The starting design is a nanobody set against a glutamate-rich helical face of a Toprim domain-containing protein from a Hadesarchaea archaeon.

Target sequence: MPKVREEGALGRRTIEGLDAELIEEAREALTEVEEYAAEGVPILVEGKKDREALERLSIRGTILELSRGGRMLNLLESLKYKRVLILTDFDTKGRELASFCCKHLVKLGVEPILEPYQKLRKLRKKFKEVESLVKLRTLLERIEWRGQKTTSWKGVQ

Starting nanobody, numbered sequentially rather than by an antibody scheme: QVQLQESGGGLVQAGDSLRLSCTTSGSTFRPSTMGWFRQAPGEEREFGASISRLGRTNYADSVKGRFTISRDNAKNTVYLQMNSLKAEDTAVYYCAASRGFRGLSEGQPDYWGQGTQVTVSS

Predicted starting complex, target first:
Amino acid sequence: MPKVREEGALGRRTIEGLDAELIEEAREALTEVEEYAAEGVPILVEGKKDREALERLSIRGTILELSRGGRMLNLLESLKYKRVLILTDFDTKGRELASFCCKHLVKLGVEPILEPYQKLRKLRKKFKEVESLVKLRTLLERIEWRGQKTTSWKGVQ
Amino acid sequence: QVQLQESGGGLVQAGDSLRLSCTTSGSTFRPSTMGWFRQAPGEEREFGASISRLGRTNYADSVKGRFTISRDNAKNTVYLQMNSLKAEDTAVYYCAASRGFRGLSEGQPDYWGQGTQVTVSS
């Protein structure tokens, strides 16, 4: 069970050592990724494990795996989409790759969508890869379970 | 604990406009989809309109063209602008919210407000 703690005079809450506001922002980001995918916006990820992780999250849509070197540029140049959601890993290498893709996509007239990535990256101390988002969802479900149990115990809201 | 608080209901004449607001409060929760349902006396609660966090809207046929839903994500507030009101629009209007992005017309909302009465006199 995730531990929720009240901070003293600042009133800040933490869950497993993470700021509760950042956790909620991450939940928001996952929902936005789902919505973009449902609208037909392709998601760029680094590899097969990232694609599989998104599929386990029930994110249905076009998920494109980046390649290294010239194959990556060929992929980006072949895109027939107006907008692309960038979801590389959250570590330094992943951020550098995201920046590279963003600059190239802009030059090609393709709008890079980075906001969900930026929100998720704020939790990179614990969740460093797209693959680890399955663990993040497990944490989010535990938080919702606790909230529902508390509400149910206290009666009708 | 998520609470939805409606405001803006009241008594108006046919042809008038009215604007409803609904604000999420009580936690850091930020709803993905928000919207409005309504329930006329003696009838089942029916879907009116919804809007996703990204701005996708959906409307019931009965209100298309007359009602406009919008939201302010910074304030966690959804608005329903109701124009050209008719007597048949008389109902209790309920704010609803969901954690998921799917439209409220396709599934059950996760949270409901207490409702606000809109009465349209002839």

The binder's CDR1 lies along target Glu21 to Thr31, CDR2 spans target Glu28 to Glu39, and CDR3 reaches target Glu34, Glu35 and Glu144. Binder Arg30, Arg53, Arg56 and Arg99 all form salt bridges. All structures and binding effects described here are computed, not measured.

The first mutant changes binder phenylalanine 29 to glutamine and serine 52 to asparagine. Phe29 grazes target Glu24 and Arg27, while Ser52 hydrogen-bonds to target Glu35. Predicted binding is weaker, and the binder cannot be placed reliably. Lost aromatic support for CDR1 or a disturbed hydrogen bond could be responsible.

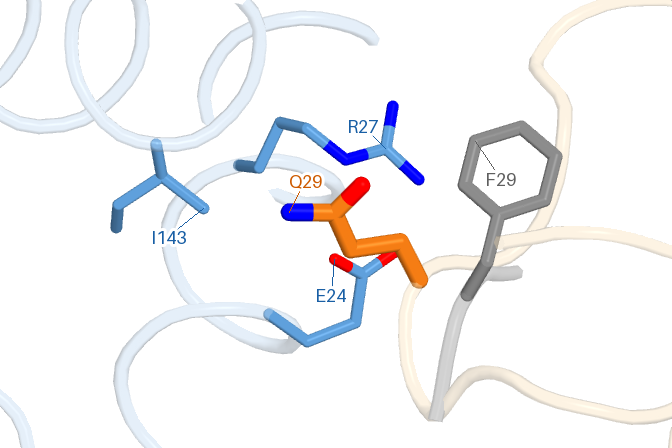
Phenylalanine 29 to glutamine, overlaid on the earlier pose near target Glu24, Arg27 and Ile143, with the old side chain gray, the new orange and target residues blue. These views use one predicted model apiece and draw its polar contacts as dashes; the text counts only contacts that most of the models share.

The next changes arginine 53 to lysine in CDR2 and leucine 104 to phenylalanine in CDR3. Arg53 rests against target Glu28 and Glu32, forming a salt bridge with Glu28; Leu104 has no consistent contact. Predicted affinity rises, making this the current lead. Lys53 keeps the salt bridge, Phe104 stays off the target, and the binder shifts, losing the packing of Arg56 against target Glu39. These contacts do not explain the gain.

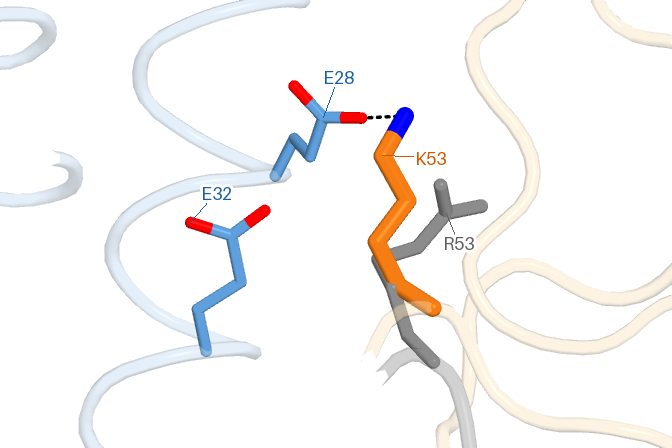
Arginine 53 to lysine, with target Glu28 and Glu32.

Arginine 30 to glutamine is paired with leucine 54 to lysine. Arg30 forms salt bridges with target Glu25 and Glu28 and backbone hydrogen bonds with target Glu24 and Arg27; Leu54 leans on target Glu35 and Tyr36. The mutant is predicted to bind far worse, with no dependable placement. Glutamine cannot form those salt bridges and lysine replaces a hydrophobic contact, so either may be costly.

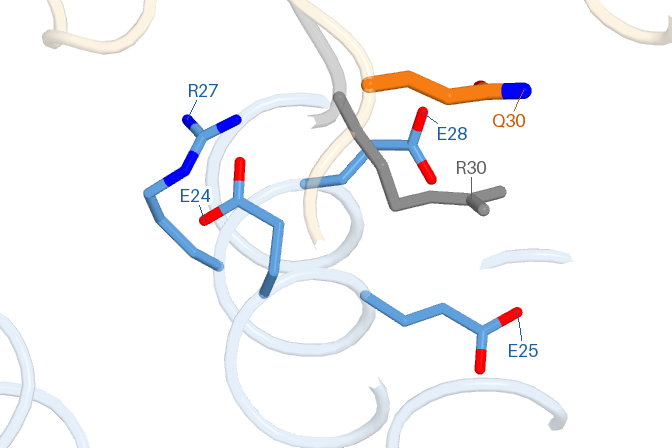
Arginine 30 to glutamine, overlaid on the earlier pose, with target Glu24, Glu25, Arg27 and Glu28.

Serine 32 to proline alters a CDR1 residue that only brushes target Arg27 and Thr31. Predicted affinity falls sharply, and the binding geometry is uncertain. Proline's ring may distort the loop or crowd the target helix.

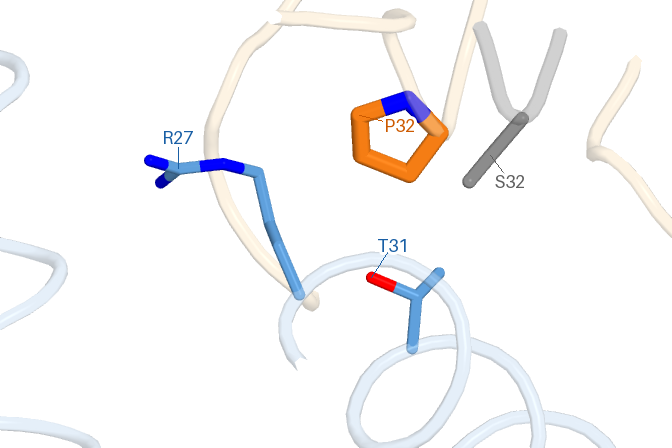
Serine 32 to proline, with target Arg27 and Thr31.

Another mutant combines serine 32 to isoleucine, at that same light contact, with lysine 53 to isoleucine, at the salt bridge to target Glu28. It is expected to be a much weaker binder, and no reliable complex emerges. Added bulk at 32 and lost charge at 53 are both plausible causes.

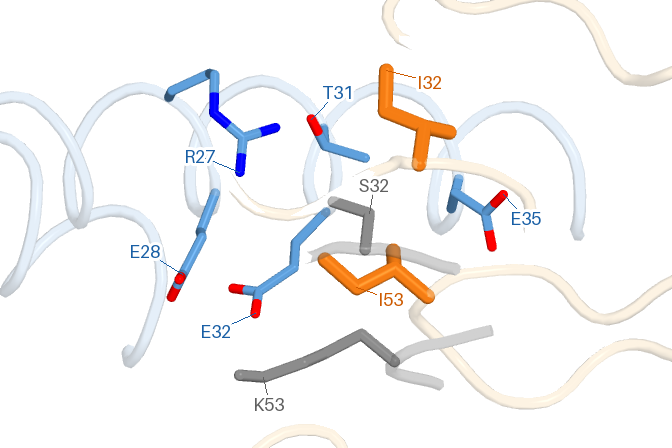
Lysine 53 and serine 32, each to isoleucine, with target Arg27, Glu28, Thr31, Glu32 and Glu35.

Phenylalanine 29 to leucine comes with arginine 99 to glycine. In the current lead, Phe29 skims target Glu24, while Arg99 in CDR3 forms a salt bridge with it and lies against the like-charged target Arg27, sharing a backbone hydrogen bond. Predicted binding is much weaker, with the placement unresolved. Glycine removes that side-chain packing and may loosen CDR3, though Leu29 could contribute.

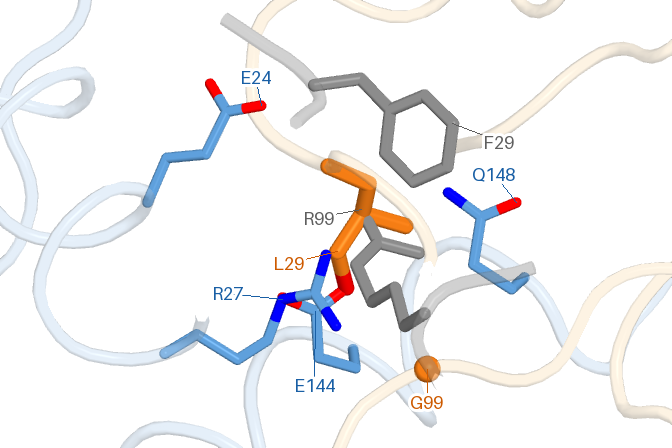
Arginine 99 to glycine and phenylalanine 29 to leucine, with target Glu24, Arg27, Glu144 and Gln148.

Phenylalanine 101 to tyrosine adds a hydroxyl to the CDR3 ring lying across target Thr31, Glu34, Glu35 and Ala38. Predicted affinity is essentially unchanged, and the current lead stays. Tyrosine covers the same residues, suggesting that the ring is what counts; a new salt bridge from binder Arg99 to target Glu144 brings no evident benefit.

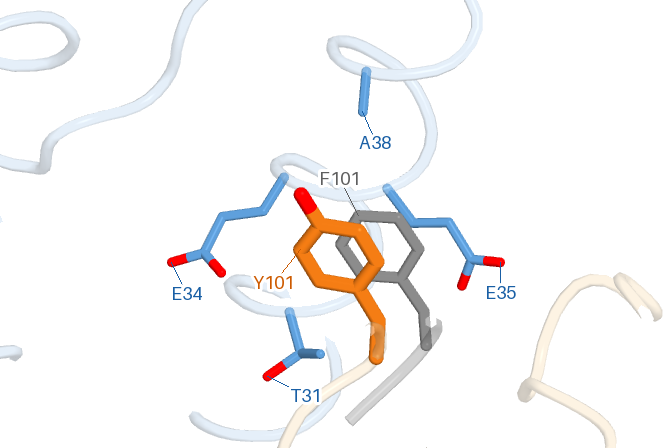
Phenylalanine 101 to tyrosine, with target Thr31, Glu34, Glu35 and Ala38.

Glutamine 108 to phenylalanine affects a CDR3 residue in slight contact with Thr151 and Trp153 of a target loop. This mutant is predicted to bind much worse and has no trustworthy pose. The light original contacts do not account for so large an effect.

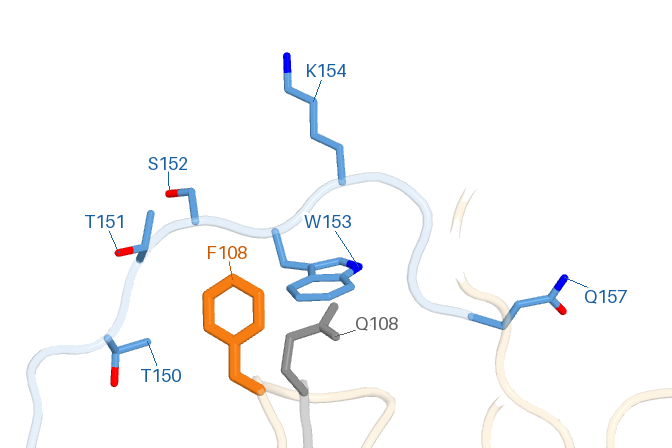
Glutamine 108 to phenylalanine, with target Thr150 through Lys154 and Gln157.

Threonine 28 to isoleucine in CDR1 accompanies aspartate 110 to glutamate in CDR3. Thr28 rests on target Glu21, and Asp110 has no regular partner. Predicted binding is far stronger, and both changes join the current lead. Ile28 spreads over target Ala20, Glu21, Glu24 and Trp145, while Glu110 grazes target Gly147 and Thr150. Binder Val2 and Phe29 also meet target Trp145, and binder Glu44 meets target Trp153. Broader nonpolar packing is a likely reason, although neither change is tested alone.

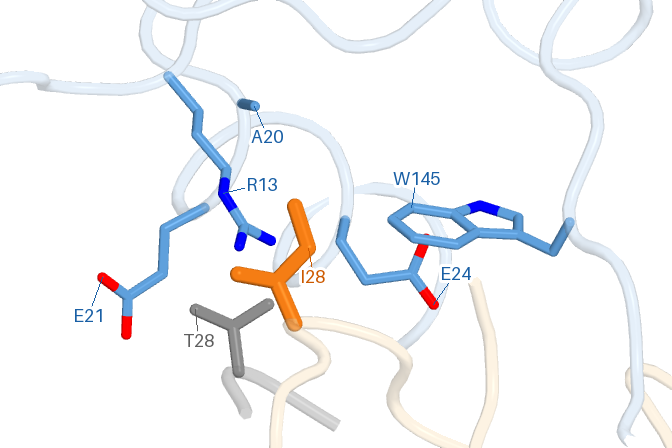
Threonine 28 to isoleucine, with target Arg13, Ala20, Glu21, Glu24 and Trp145.

Arginine 102 to glycine removes a CDR3 side chain that just reaches target Ala38. Predicted affinity falls. Gly102 makes no lasting contact, and binder Val2 and Phe29 leave target Trp145, although binder Phe47 picks up target Val156. A looser loop or less positive charge near this acidic face may be the cause.

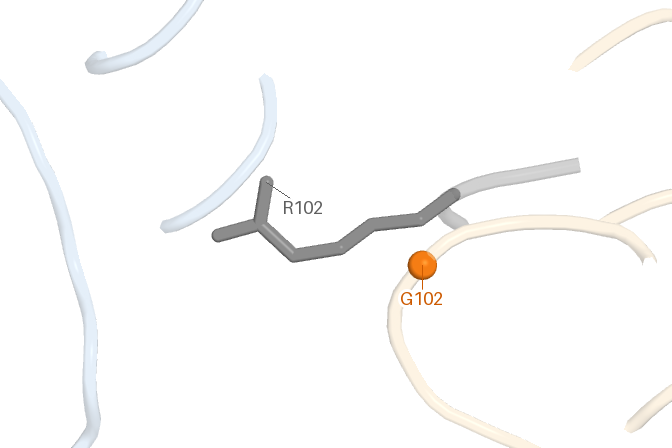
Arginine 102 to glycine, with the earlier binder overlaid on the new pose and no target residue near enough to draw.

Proline 109 to alanine is made with tyrosine 111 to tryptophan. Pro109 sits against target Trp153; Tyr111 covers target Trp145, Arg146 and Gly147 and hydrogen-bonds to the Trp145 backbone. The mutant is expected to be a weaker binder. Neither replacement keeps hold of the target, the binder moves, and its Val2, Ile28 and Phe29 all lose target Trp145. Reduced packing around the two target tryptophans probably explains the decline.

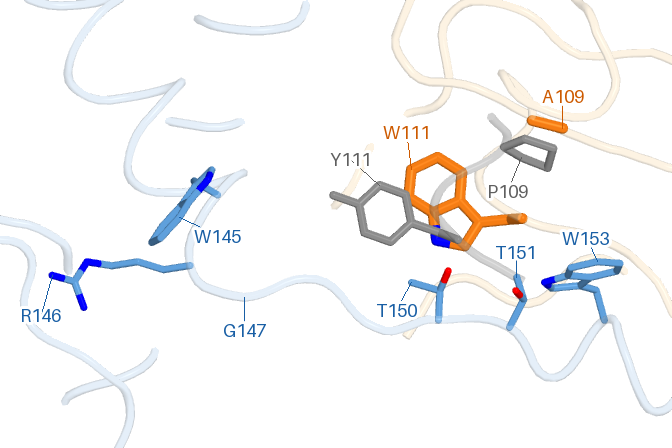
Tyrosine 111 to tryptophan and proline 109 to alanine, with target Trp145, Arg146, Gly147, Thr150, Thr151 and Trp153.

Arginine 30 to proline is combined with arginine 99 to tyrosine. Arg30 pairs with target Glu25 and Glu28 and has a backbone hydrogen bond with target Glu24; Arg99 lies against target Arg27. Predicted affinity falls steeply, and no credible pose is found. Losing two positive charges probably outweighs any relief of repulsion from target Arg27, and proline may also strain CDR1.

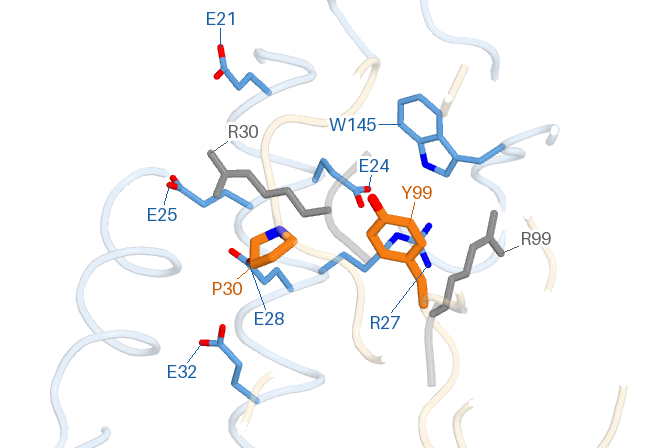
Arginine 99 to tyrosine and arginine 30 to proline, overlaid on the earlier pose, with target Glu21, Glu24, Glu25, Arg27, Glu28, Glu32 and Trp145.

Glycine 26 to threonine changes a CDR1 position with no persistent target contact. Predicted binding is far weaker, and the placement is uncertain. Contacts offer no explanation, but the loop may need backbone angles that glycine adopts easily.

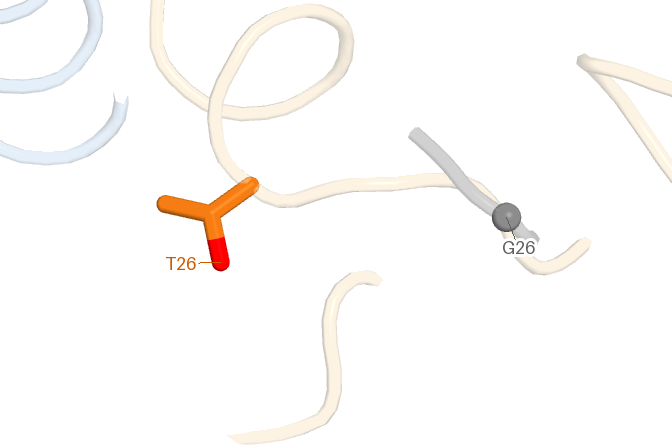
Glycine 26 to threonine, overlaid on the earlier pose, with no target residue near enough to draw.

Serine 32 to glycine removes a side chain that now brushes only target Thr31. The mutant is predicted to bind better and becomes the current lead. Gly32 has no regular contact, and the binder resettles, its Glu44 losing target Trp153 and Lys154 and its Arg45 losing a backbone hydrogen bond to that lysine. Together with the proline and isoleucine mutants, this suggests that position 32 benefits from minimal bulk.

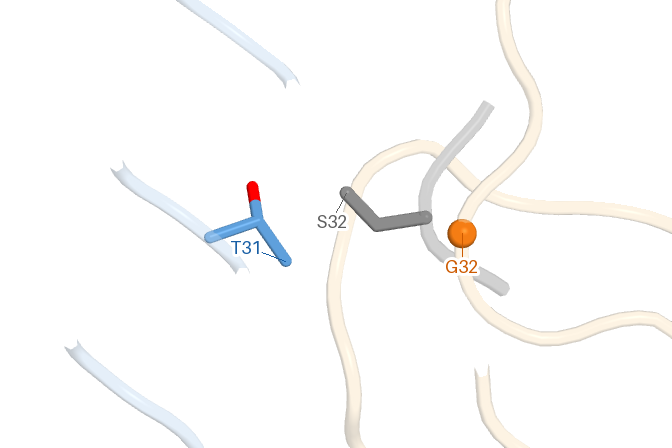
Serine 32 to glycine, with target Thr31.

Lysine 53 to tyrosine replaces a residue lying against target Glu28 and Glu32, with a salt bridge to Glu28. Predicted binding is much weaker. Tyr53 hydrogen-bonds to both glutamates and target Lys119, and the binder shifts. Its Leu54 gains a backbone hydrogen bond to target Glu35 and its Arg56 a salt bridge to target Glu39, but its Arg30 loses the backbone hydrogen bond to target Glu24 and its Phe101 leaves target Thr31. The added bonds apparently cannot offset the lost charge and displacement.

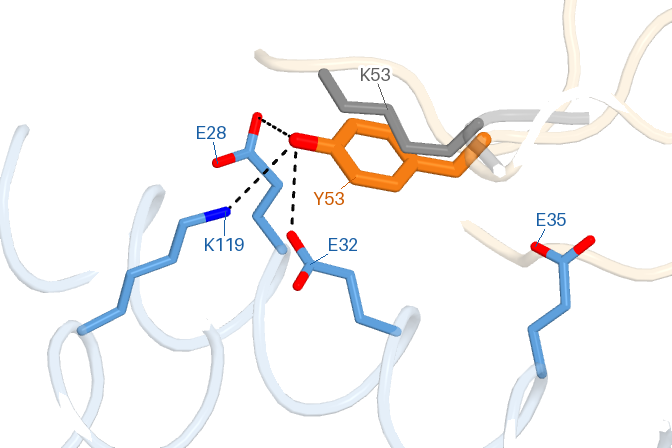
Lysine 53 to tyrosine, with target Glu28, Glu32, Glu35 and Lys119.

The best design overall carries threonine 28 to isoleucine, serine 32 to glycine, arginine 53 to lysine, leucine 104 to phenylalanine and aspartate 110 to glutamate. It has a confidently modelled interface and is predicted to bind far better than the starting nanobody.

Final sequence: QVQLQESGGGLVQAGDSLRLSCTTSGSIFRPGTMGWFRQAPGEEREFGASISKLGRTNYADSVKGRFTISRDNAKNTVYLQMNSLKAEDTAVYYCAASRGFRGFSEGQPEYWGQGTQVTVSS

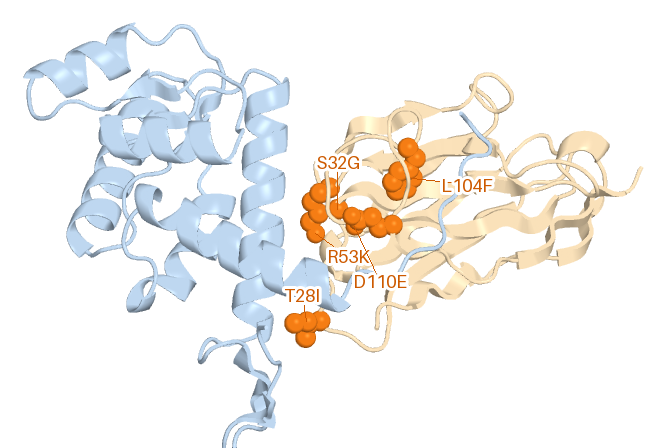
The final complex, with the target pale blue, the binder pale orange and side chains that differ from the start as orange spheres.

Against this target, the predictions favor positive side chains at binder positions 30 and 53, facing target Glu25 and Glu28, flanked by nonpolar packing: Ile28 near target Ala20, Leu54 against target Tyr36, and phenylalanine or tyrosine at 101 across target Thr31 to Ala38. They support keeping binder Ser52 for its hydrogen bond to target Glu35, Arg99 against target Arg27, and Gln108, which surrounds target Trp153 with framework Phe37, Arg45 and Trp112. The evidence for positions 28, 30, 52, 54 and 99 comes only from paired changes. Glycine is preferred at binder positions 26 and 32. The predictions disfavor removing the binder's positive charges, including Arg102, placing proline or bulk at 32, introducing an aromatic ring at 53 or 108, and replacing Pro109 and Tyr111 together.